The major cold shock protein posed a mixed chemical problem for an antibody. Its site combined exposed aromatic rings with loops bearing both acidic and basic side chains, so a binder had to cover nonpolar surface while accommodating charges of either sign.

The target sequence was: MAVGTVKWFNAEKGYGFIAPEDNSADVFVHFSAIQGNGFKELQENDRVEFETQDGPKGLQAANVTKL

The starting antibody Fv was: VH: QVQLVQSGAEVKKPGASVKVSCKASGYTFTDYSINWMRQAPGQGLEWMGWIFPYNGKTTYADKFQGRVTFTLDTSISTAYMELSRLRSDDTAVYYCAREDRETYGGLAYWGQGTLVTVSS VL: DVVMTQSPLSLPVTLGQPASISCRSSQSVTINPTYSLLHWYLQKPGQSPQLLIYLGSNRLSGVPDRFSGSGSGTDFTLKISRVEAEDVGVYYCMQTGLDPDTFGQGTKLEIK

Structure prediction before any mutation:
Amino acid sequence: MAVGTVKWFNAEKGYGFIAPEDNSADVFVHFSAIQGNGFKELQENDRVEFETQDGPKGLQAANVTKL
Amino acid sequence: QVQLVQSGAEVKKPGASVKVSCKASGYTFTDYSINWMRQAPGQGLEWMGWIFPYNGKTTYADKFQGRVTFTLDTSISTAYMELSRLRSDDTAVYYCAREDRETYGGLAYWGQGTLVTVSS
Amino acid sequence: DVVMTQSPLSLPVTLGQPASISCRSSQSVTINPTYSLLHWYLQKPGQSPQLLIYLGSNRLSGVPDRFSGSGSGTDFTLKISRVEAEDVGVYYCMQTGLDPDTFGQGTKLEIK
């Protein structure tokens, strides 16, 4: 589990990036990785907990939860 | 099943306005953007802009700024495109399409198109 | 605005032979690490466009595997390994990585 801050998220297209707190590389996030009900989106500067995983196009976030 | 059904063909005089409807079904209307494109006879696709029903935000291509307006009636899951001050070169097929988050902005669902003919 | 330039604009192909269509963007449309916000459509005669490939290389469900997309940054290619009669139409690339979204001019594929 890692913690980071949402760098940006495009709600219309359903993707964005998380800047990890440990200053490792930004992690791609797709809306389908966001936990919860309703319309899944993130806001710039949201603090999130997440896992990283290998996706078909490279490293991406999984099990993203707002803190 | 996702469907976008557009209003029927229209014939207009120069200087008039046209309002094309795009009725959505099979999904939560407020969750996905509606994009508008047009295609003049024998020409390529031209992006006109989009509206996001979740928050009502619109973006218009510069070419159409000031002449096109996108609106919604969320109670009937319908998007509208109104183009004013029509000219003969506005003759085209107008399309609505849903922008999908699952395809990262790809347009997976298109309406059947609405022919607008502008003639004197 | 990001300009999308397709080549060729007209592509006559012998049935059963491969076809290749190029799309070049005026700015990179690739987001970290290999997410290219570049999509390919086919418009068959008399029909609405249909999405074939998203994110540069992902085939939409139901699209035959003879279609493949590749490329990154500013240079993208759609390939058809063996052209069939049903592949006739106009192919468009579209980028969604930079506002506003923009289409290429189209490539008309015909059987010669």

All structures and binding outcomes here were predicted computationally, and none was measured. The prefixes H: and L: mark the antibody's heavy and light chains, each numbered sequentially, and residues without a prefix belong to the target. Each round was built on and compared with the best design so far, called the reference.

Round 1 made the substitution L:Ser36Thr, at a loop serine with no lasting target contact. Predicted binding was essentially unchanged, and the reference stayed. Threonine made no consistent contact either, so its extra methyl group probably had little to act on.

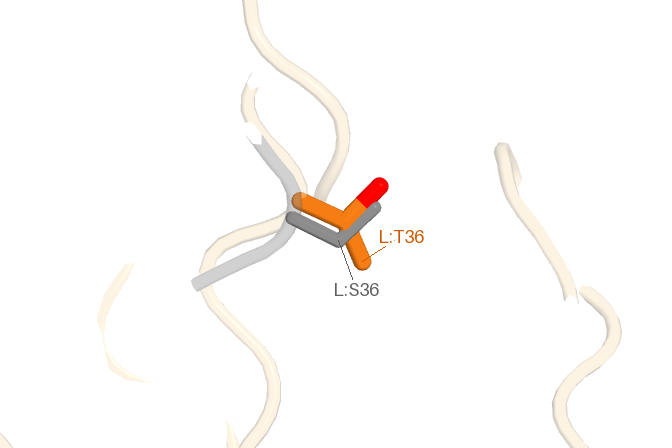
L:Ser36Thr is shown with the old side chain gray and the new one orange; target residues, blue in the close-ups, are too distant to appear here. Here and below, any dashes link polar atoms that lie close in one sampled model; the text goes by what most predictions agree on, which may be fewer bonds.

Round 2 combined H:Leu107Phe, L:Asn58Trp and L:Thr96Ala. The leucine had made no regular contact, the asparagine had grazed Lys57, and the threonine had rested on Lys13. Predicted binding improved, and all three entered the reference. L:Trp58 lay against Pro56, L:Ala96 still met Lys13, and H:Phe107 remained unengaged. Aromatic rings pack well against proline, a plausible source of the gain, although no substitution was tested alone.

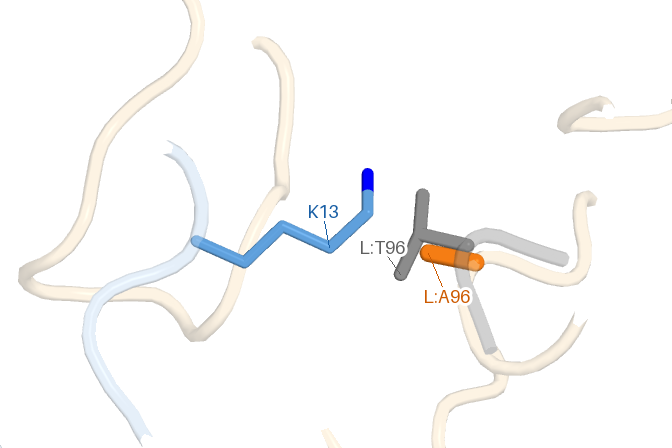
L:Thr96Ala is shown beside Lys13.

Round 3 tested H:Arg101Ser. The arginine had lain against Glu12, Lys13, Gly14, Phe31 and Phe39, hydrogen bonding to the Lys40 backbone and, through its own backbone, to His30. Predicted binding was greatly reduced, and the variant could not be placed reliably. Serine was probably far too short to span this surface.

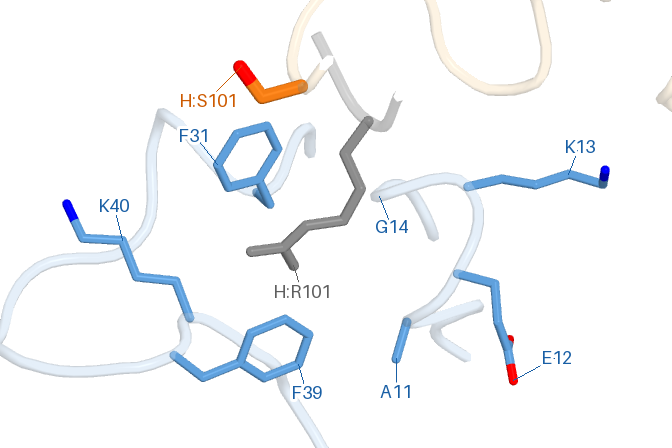
H:Arg101Ser is overlaid on the earlier pose near Glu12, Lys13, Phe31, Phe39 and Lys40.

Round 4 introduced H:Glu99Gln, H:Arg101Leu and L:Thr34Val. Besides that arginine, these replaced a glutamate salt-bridged to Lys13 and a threonine hydrogen bonded to the Lys57 backbone. Predicted binding was reduced. The antibody shifted, bringing H:Gln99 to Tyr15 and His30 and H:Leu101 to Phe28 and His30, while L:Val34 only brushed Ala25. Packing on Phe39 was lost, perhaps because the arginine had anchored the pose, though any of the three could have contributed.

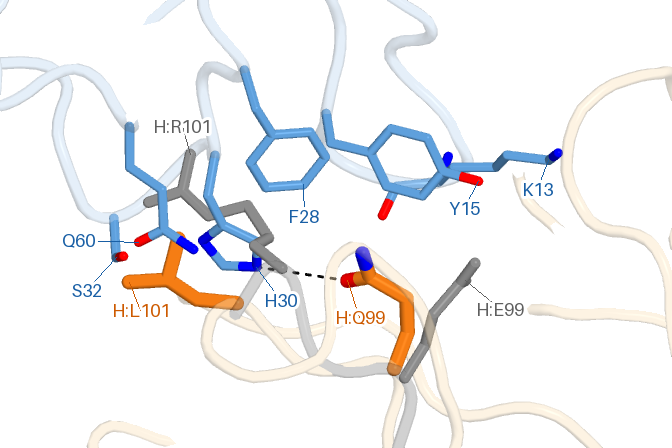
H:Arg101Leu and H:Glu99Gln are shown near Tyr15, Phe28 and His30, with the old binder overlaid on the new pose.

Round 5 brought together H:Ser33Trp, L:Leu55Arg and L:Ser57Ala. The heavy-chain serine had touched Glu12, and both light-chain residues had skimmed Lys57. The result was a large reduction in predicted binding, with no dependable pose. Crowding near Glu12 or repulsion from Lys57 was possible, but neither could be established.

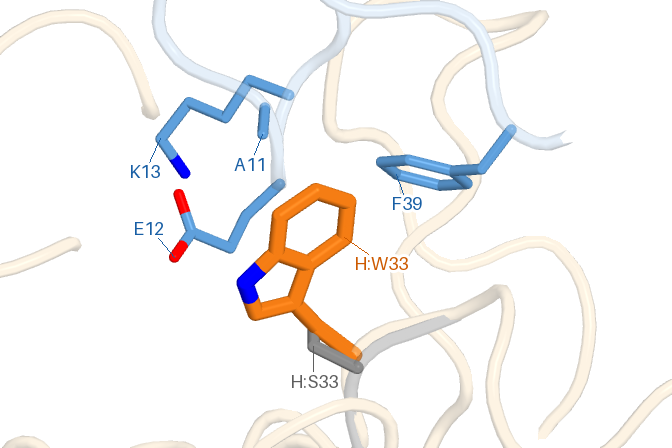
H:Ser33Trp is overlaid on the earlier pose near Ala11, Glu12, Lys13 and Phe39.

Round 6 tested L:Thr34Gly, removing a side chain that had packed against Lys57 and Gly58 and hydrogen bonded to the Lys57 backbone. Predicted binding improved greatly, making this the reference. Glycine itself scarcely met Lys57, but L:Asn32 gained Phe28 packing and a hydrogen bond to the Leu59 backbone, and H:Tyr104 traded Tyr15 for Lys57. The space or flexibility that glycine offered apparently let its neighbors settle more favorably.

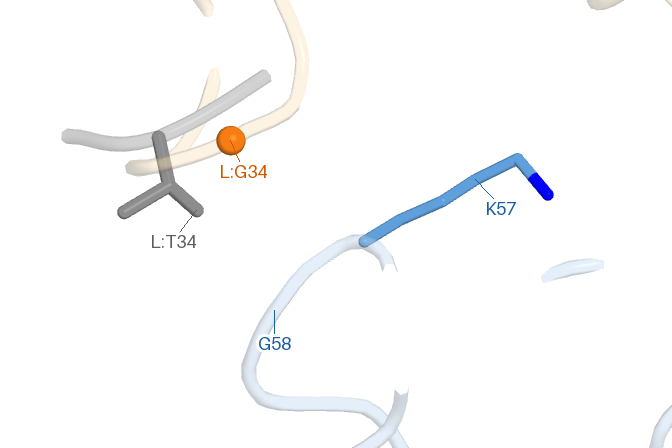
L:Thr34Gly is shown beside Lys57 and Gly58.

In round 7, H:Arg101Met replaced the arginine that lay against Phe31 and Phe39 and now bonded to the backbones of both Ala11 and Lys40. Predicted binding was sharply reduced. The pose moved, leaving methionine against His30 with a backbone hydrogen bond to Gln60. Methionine is long but lacks arginine's side-chain hydrogen bond donors, which suggested that reach alone was insufficient.

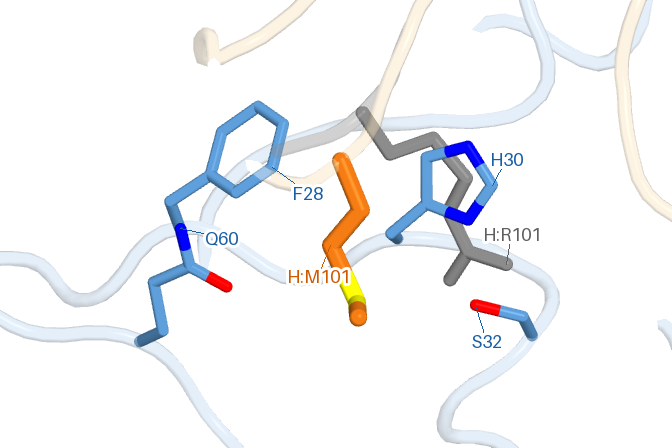
H:Arg101Met is shown near Phe28, His30 and Gln60, with the old binder overlaid on the new pose.

Round 8 combined H:Ser33Asp, H:Glu99Val and L:Gly97Val. The glutamate had paired with Lys13, while the serine and glycine had lightly touched Glu12 and Tyr15, respectively. This set greatly reduced predicted binding. H:Asp33 put negative charge against Glu12, both valines made only glancing contact, and H:Tyr54 lost Glu41. Repulsion and the missing salt bridge were plausible causes that could not be separated.

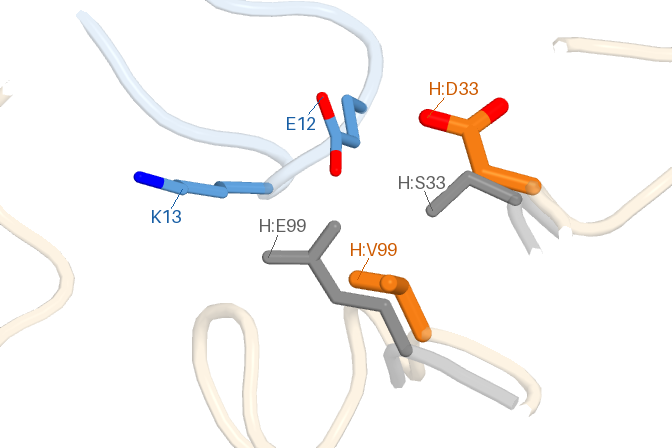
H:Glu99Val and H:Ser33Asp are shown with Glu12 and Lys13.

Round 9 reversed a charge with H:Glu99Arg, at the glutamate paired with Lys13. Predicted binding improved, and the arginine joined the reference. It formed a salt bridge with Glu12, which also gained hydrogen bonds from H:Ser33 and H:Asn35. This network seemingly outweighed the cost of placing a positive charge near Lys13.

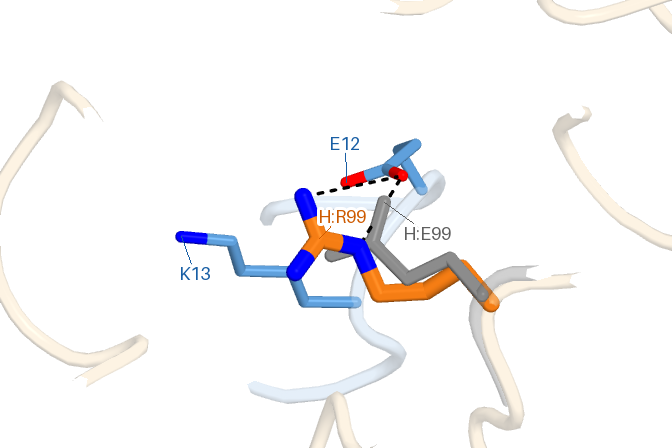
H:Glu99Arg is shown with Glu12 and Lys13.

Round 10 made H:Trp50Lys, L:Asn32Ile and L:Trp58Gln. H:Trp50 had touched Glu12, L:Asn32 had met Phe17, Phe28 and the Leu59 backbone, and L:Trp58 had covered Pro56 and Lys57. Predicted binding was greatly reduced. H:Lys50 paired with Glu12 while H:Arg99 lost that salt bridge. Both light-chain replacements kept their packing partners, but isoleucine lacked the hydrogen bond to Leu59. Together the substitutions may have disturbed two polar networks.

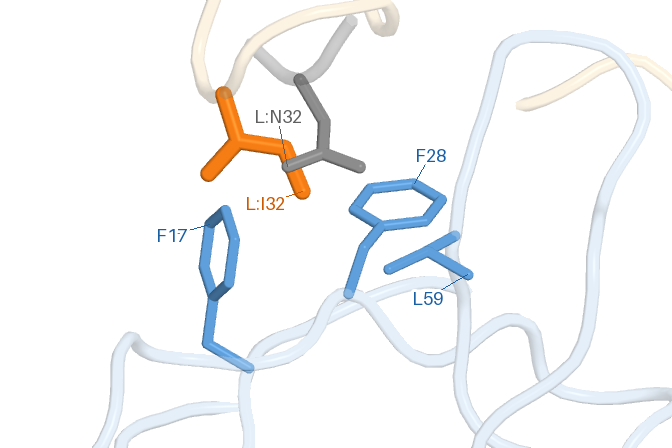
L:Asn32Ile is shown with Phe17, Phe28 and Leu59.

Round 11 tested L:Gly34Asp, where glycine had hardly touched Lys57. Predicted binding was reduced. Aspartate packed against Lys57 and Gly58, as threonine had, and L:Asn32 lost Phe28 and Leu59. The reversal supported the inference that a side chain here obstructed better contacts nearby.

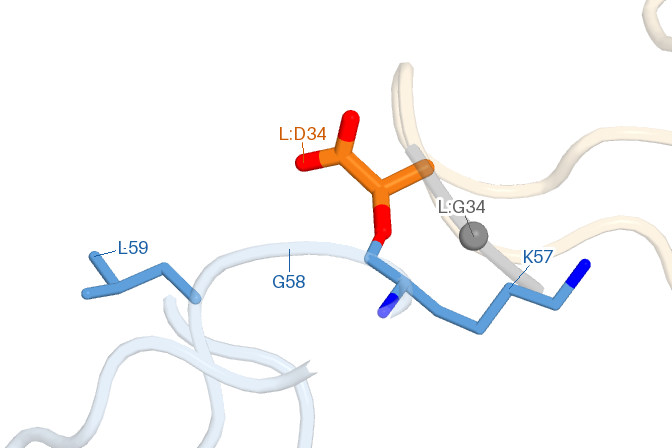
L:Gly34Asp is shown with Lys57, Gly58 and Leu59.

In round 12, L:Leu55Gln replaced a leucine that by now rested on Lys57. The substitution reduced predicted binding. Glutamine still touched Lys57, but H:Tyr104 and L:Tyr54 no longer did. Leucine probably better suited an enclosure around the lysine's hydrocarbon stem.

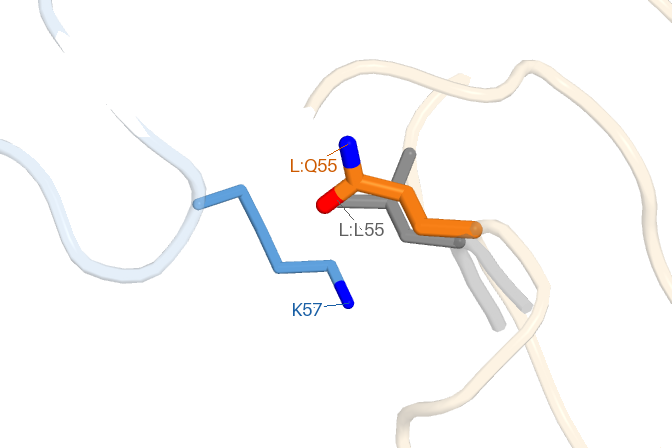
L:Leu55Gln is shown beside Lys57.

Round 13 introduced H:Ser33Lys, H:Arg99Phe and L:Trp58Asp, replacing two polar partners of Glu12 and the ring covering Pro56 and Lys57. A large reduction in predicted binding followed. H:Lys33 paired with Glu12 and L:Asp58 with Lys57, but H:Phe99 touched only Lys13, and both the Pro56 packing and the H:Asn35 hydrogen bond disappeared. The new salt bridges apparently could not repay the combined losses.

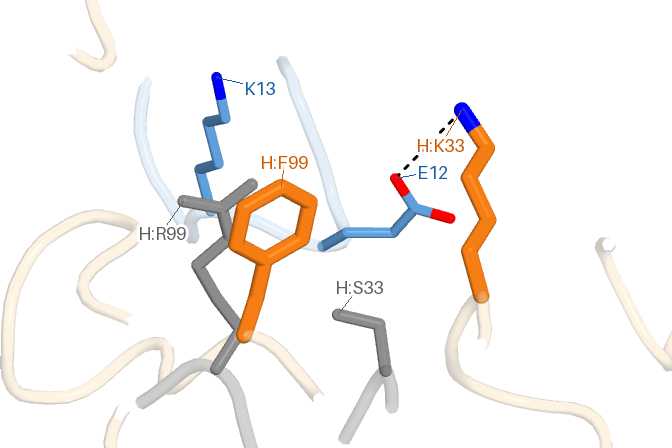
H:Arg99Phe and H:Ser33Lys are shown with Glu12 and Lys13.

Round 14 tested L:Tyr35Asp. The tyrosine had contacted Phe28, Lys57, Gly58 and Gln60, hydrogen bonding to the Gly58 backbone. Predicted binding was reduced. Aspartate reached only Lys57, bonding to its backbone, while L:Ile31 lost Tyr15 and L:Asn32 lost Phe28. A charge without a salt bridge may have been costly in this setting.

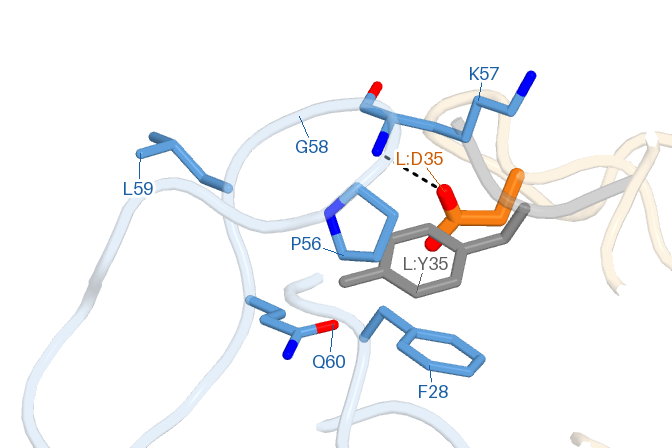
L:Tyr35Asp is shown near Phe28, Lys57, Gly58 and Gln60.

Round 15 combined H:Phe52Trp, H:Tyr54Glu and L:Trp58Asn. The phenylalanine had touched Ala11, Glu12 and Phe39, the tyrosine Phe39 and Glu41, and the tryptophan Pro56 and Lys57. Predicted binding was strongly reduced. H:Trp52 retained only Glu12, H:Glu54 had no stable partner, and L:Asn58 made only faint contact. Lost aromatic packing on both sides of the site was a likely cause, perhaps compounded by repulsion from Glu41.

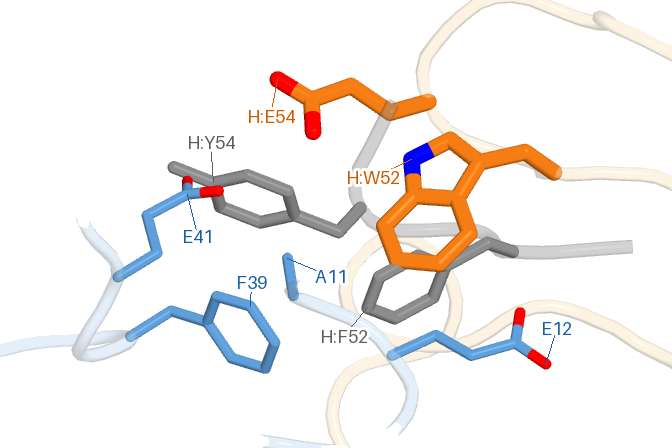
H:Phe52Trp and H:Tyr54Glu are shown with Ala11, Glu12, Phe39 and Glu41.

In round 16, H:Trp50Thr removed a ring that had leaned on Glu12. Predicted binding was about the same, so the reference kept tryptophan. Threonine hydrogen bonded to Glu12 while H:Asn35 stopped doing so, which suggested a roughly even exchange.

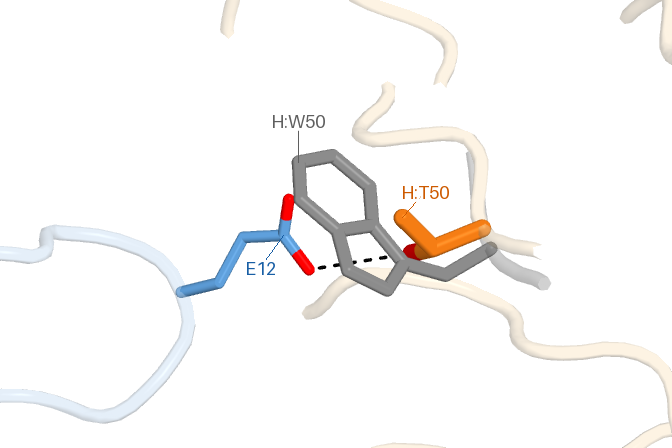
H:Trp50Thr is shown beside Glu12.

Round 17 tested L:Tyr35Asn, at the tyrosine spanning Phe28, Lys57, Gly58 and Gln60. This left predicted binding essentially unchanged and the reference in place. Like aspartate, asparagine bonded to the Lys57 backbone. Some packing was lost, but H:Tyr104 gained a hydrogen bond to Gln60, and L:Asn32 gained one to the Lys57 backbone. Aspartate's penalty therefore probably reflected its charge more than the missing ring.

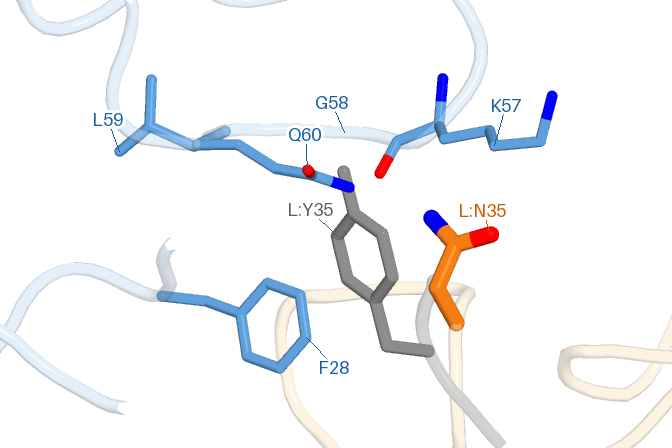
L:Tyr35Asn is shown near Phe28, Lys57, Gly58 and Gln60.

Round 18 made L:Tyr54Leu, at a framework tyrosine lying against Lys57. Predicted binding was reduced. Leucine made no persistent contact, H:Tyr104 lost Lys57, and L:Asn32 lost Phe28 and Leu59. The longer tyrosine probably helped hold this target loop where other residues could engage it.

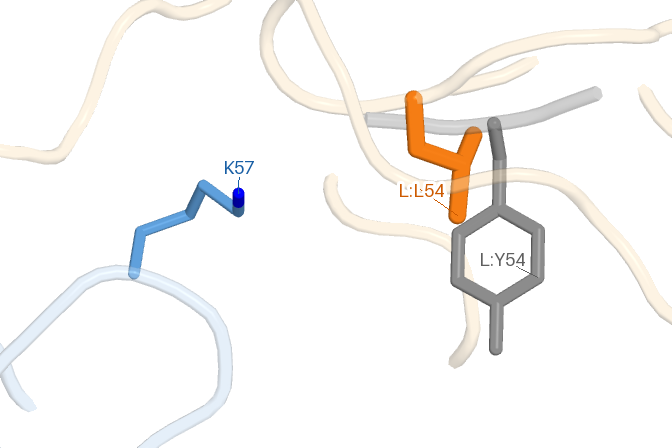
L:Tyr54Leu is shown beside Lys57.

The best design overall was the reference from round 9, carrying H:Glu99Arg, H:Leu107Phe, L:Thr34Gly, L:Asn58Trp and L:Thr96Ala. Its predicted binding was greatly improved over the start, and its interface was modelled with confidence.

Its sequence was: VH: QVQLVQSGAEVKKPGASVKVSCKASGYTFTDYSINWMRQAPGQGLEWMGWIFPYNGKTTYADKFQGRVTFTLDTSISTAYMELSRLRSDDTAVYYCARRDRETYGGFAYWGQGTLVTVSS VL: DVVMTQSPLSLPVTLGQPASISCRSSQSVTINPGYSLLHWYLQKPGQSPQLLIYLGSWRLSGVPDRFSGSGSGTDFTLKISRVEAEDVGVYYCMQAGLDPDTFGQGTKLEIK

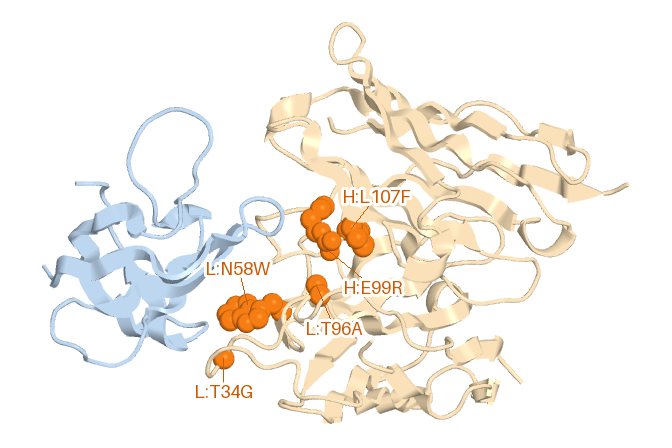
The final complex is shown with the target pale blue, the binder pale orange and the substituted side chains as orange spheres.

The predictions favored arginine at H:101, lying against Phe31 and Phe39 while hydrogen bonding to target backbone, and a second arginine at H:99, engaging Glu12 alongside the small polar H:Ser33 and H:Asn35. In the best model, L:Asp99 and L:Asp101 paired with Lys13, and H:Phe52 and H:Tyr54 covered Phe39. Across the site, the predictions preferred glycine at L:34, with L:Asn32 reaching Phe28 and the Leu59 backbone, and aromatic or nonpolar side chains around Lys57 from L:Tyr54, L:Leu55, L:Trp58 and H:Tyr104. They tolerated threonine at H:50 and L:36 and asparagine at L:35. They disfavored replacing H:Arg101, placing aspartate at L:34 or L:35, and loosening the packing around Lys57, and none of the combinations that put bulk or charge at H:33 fared well.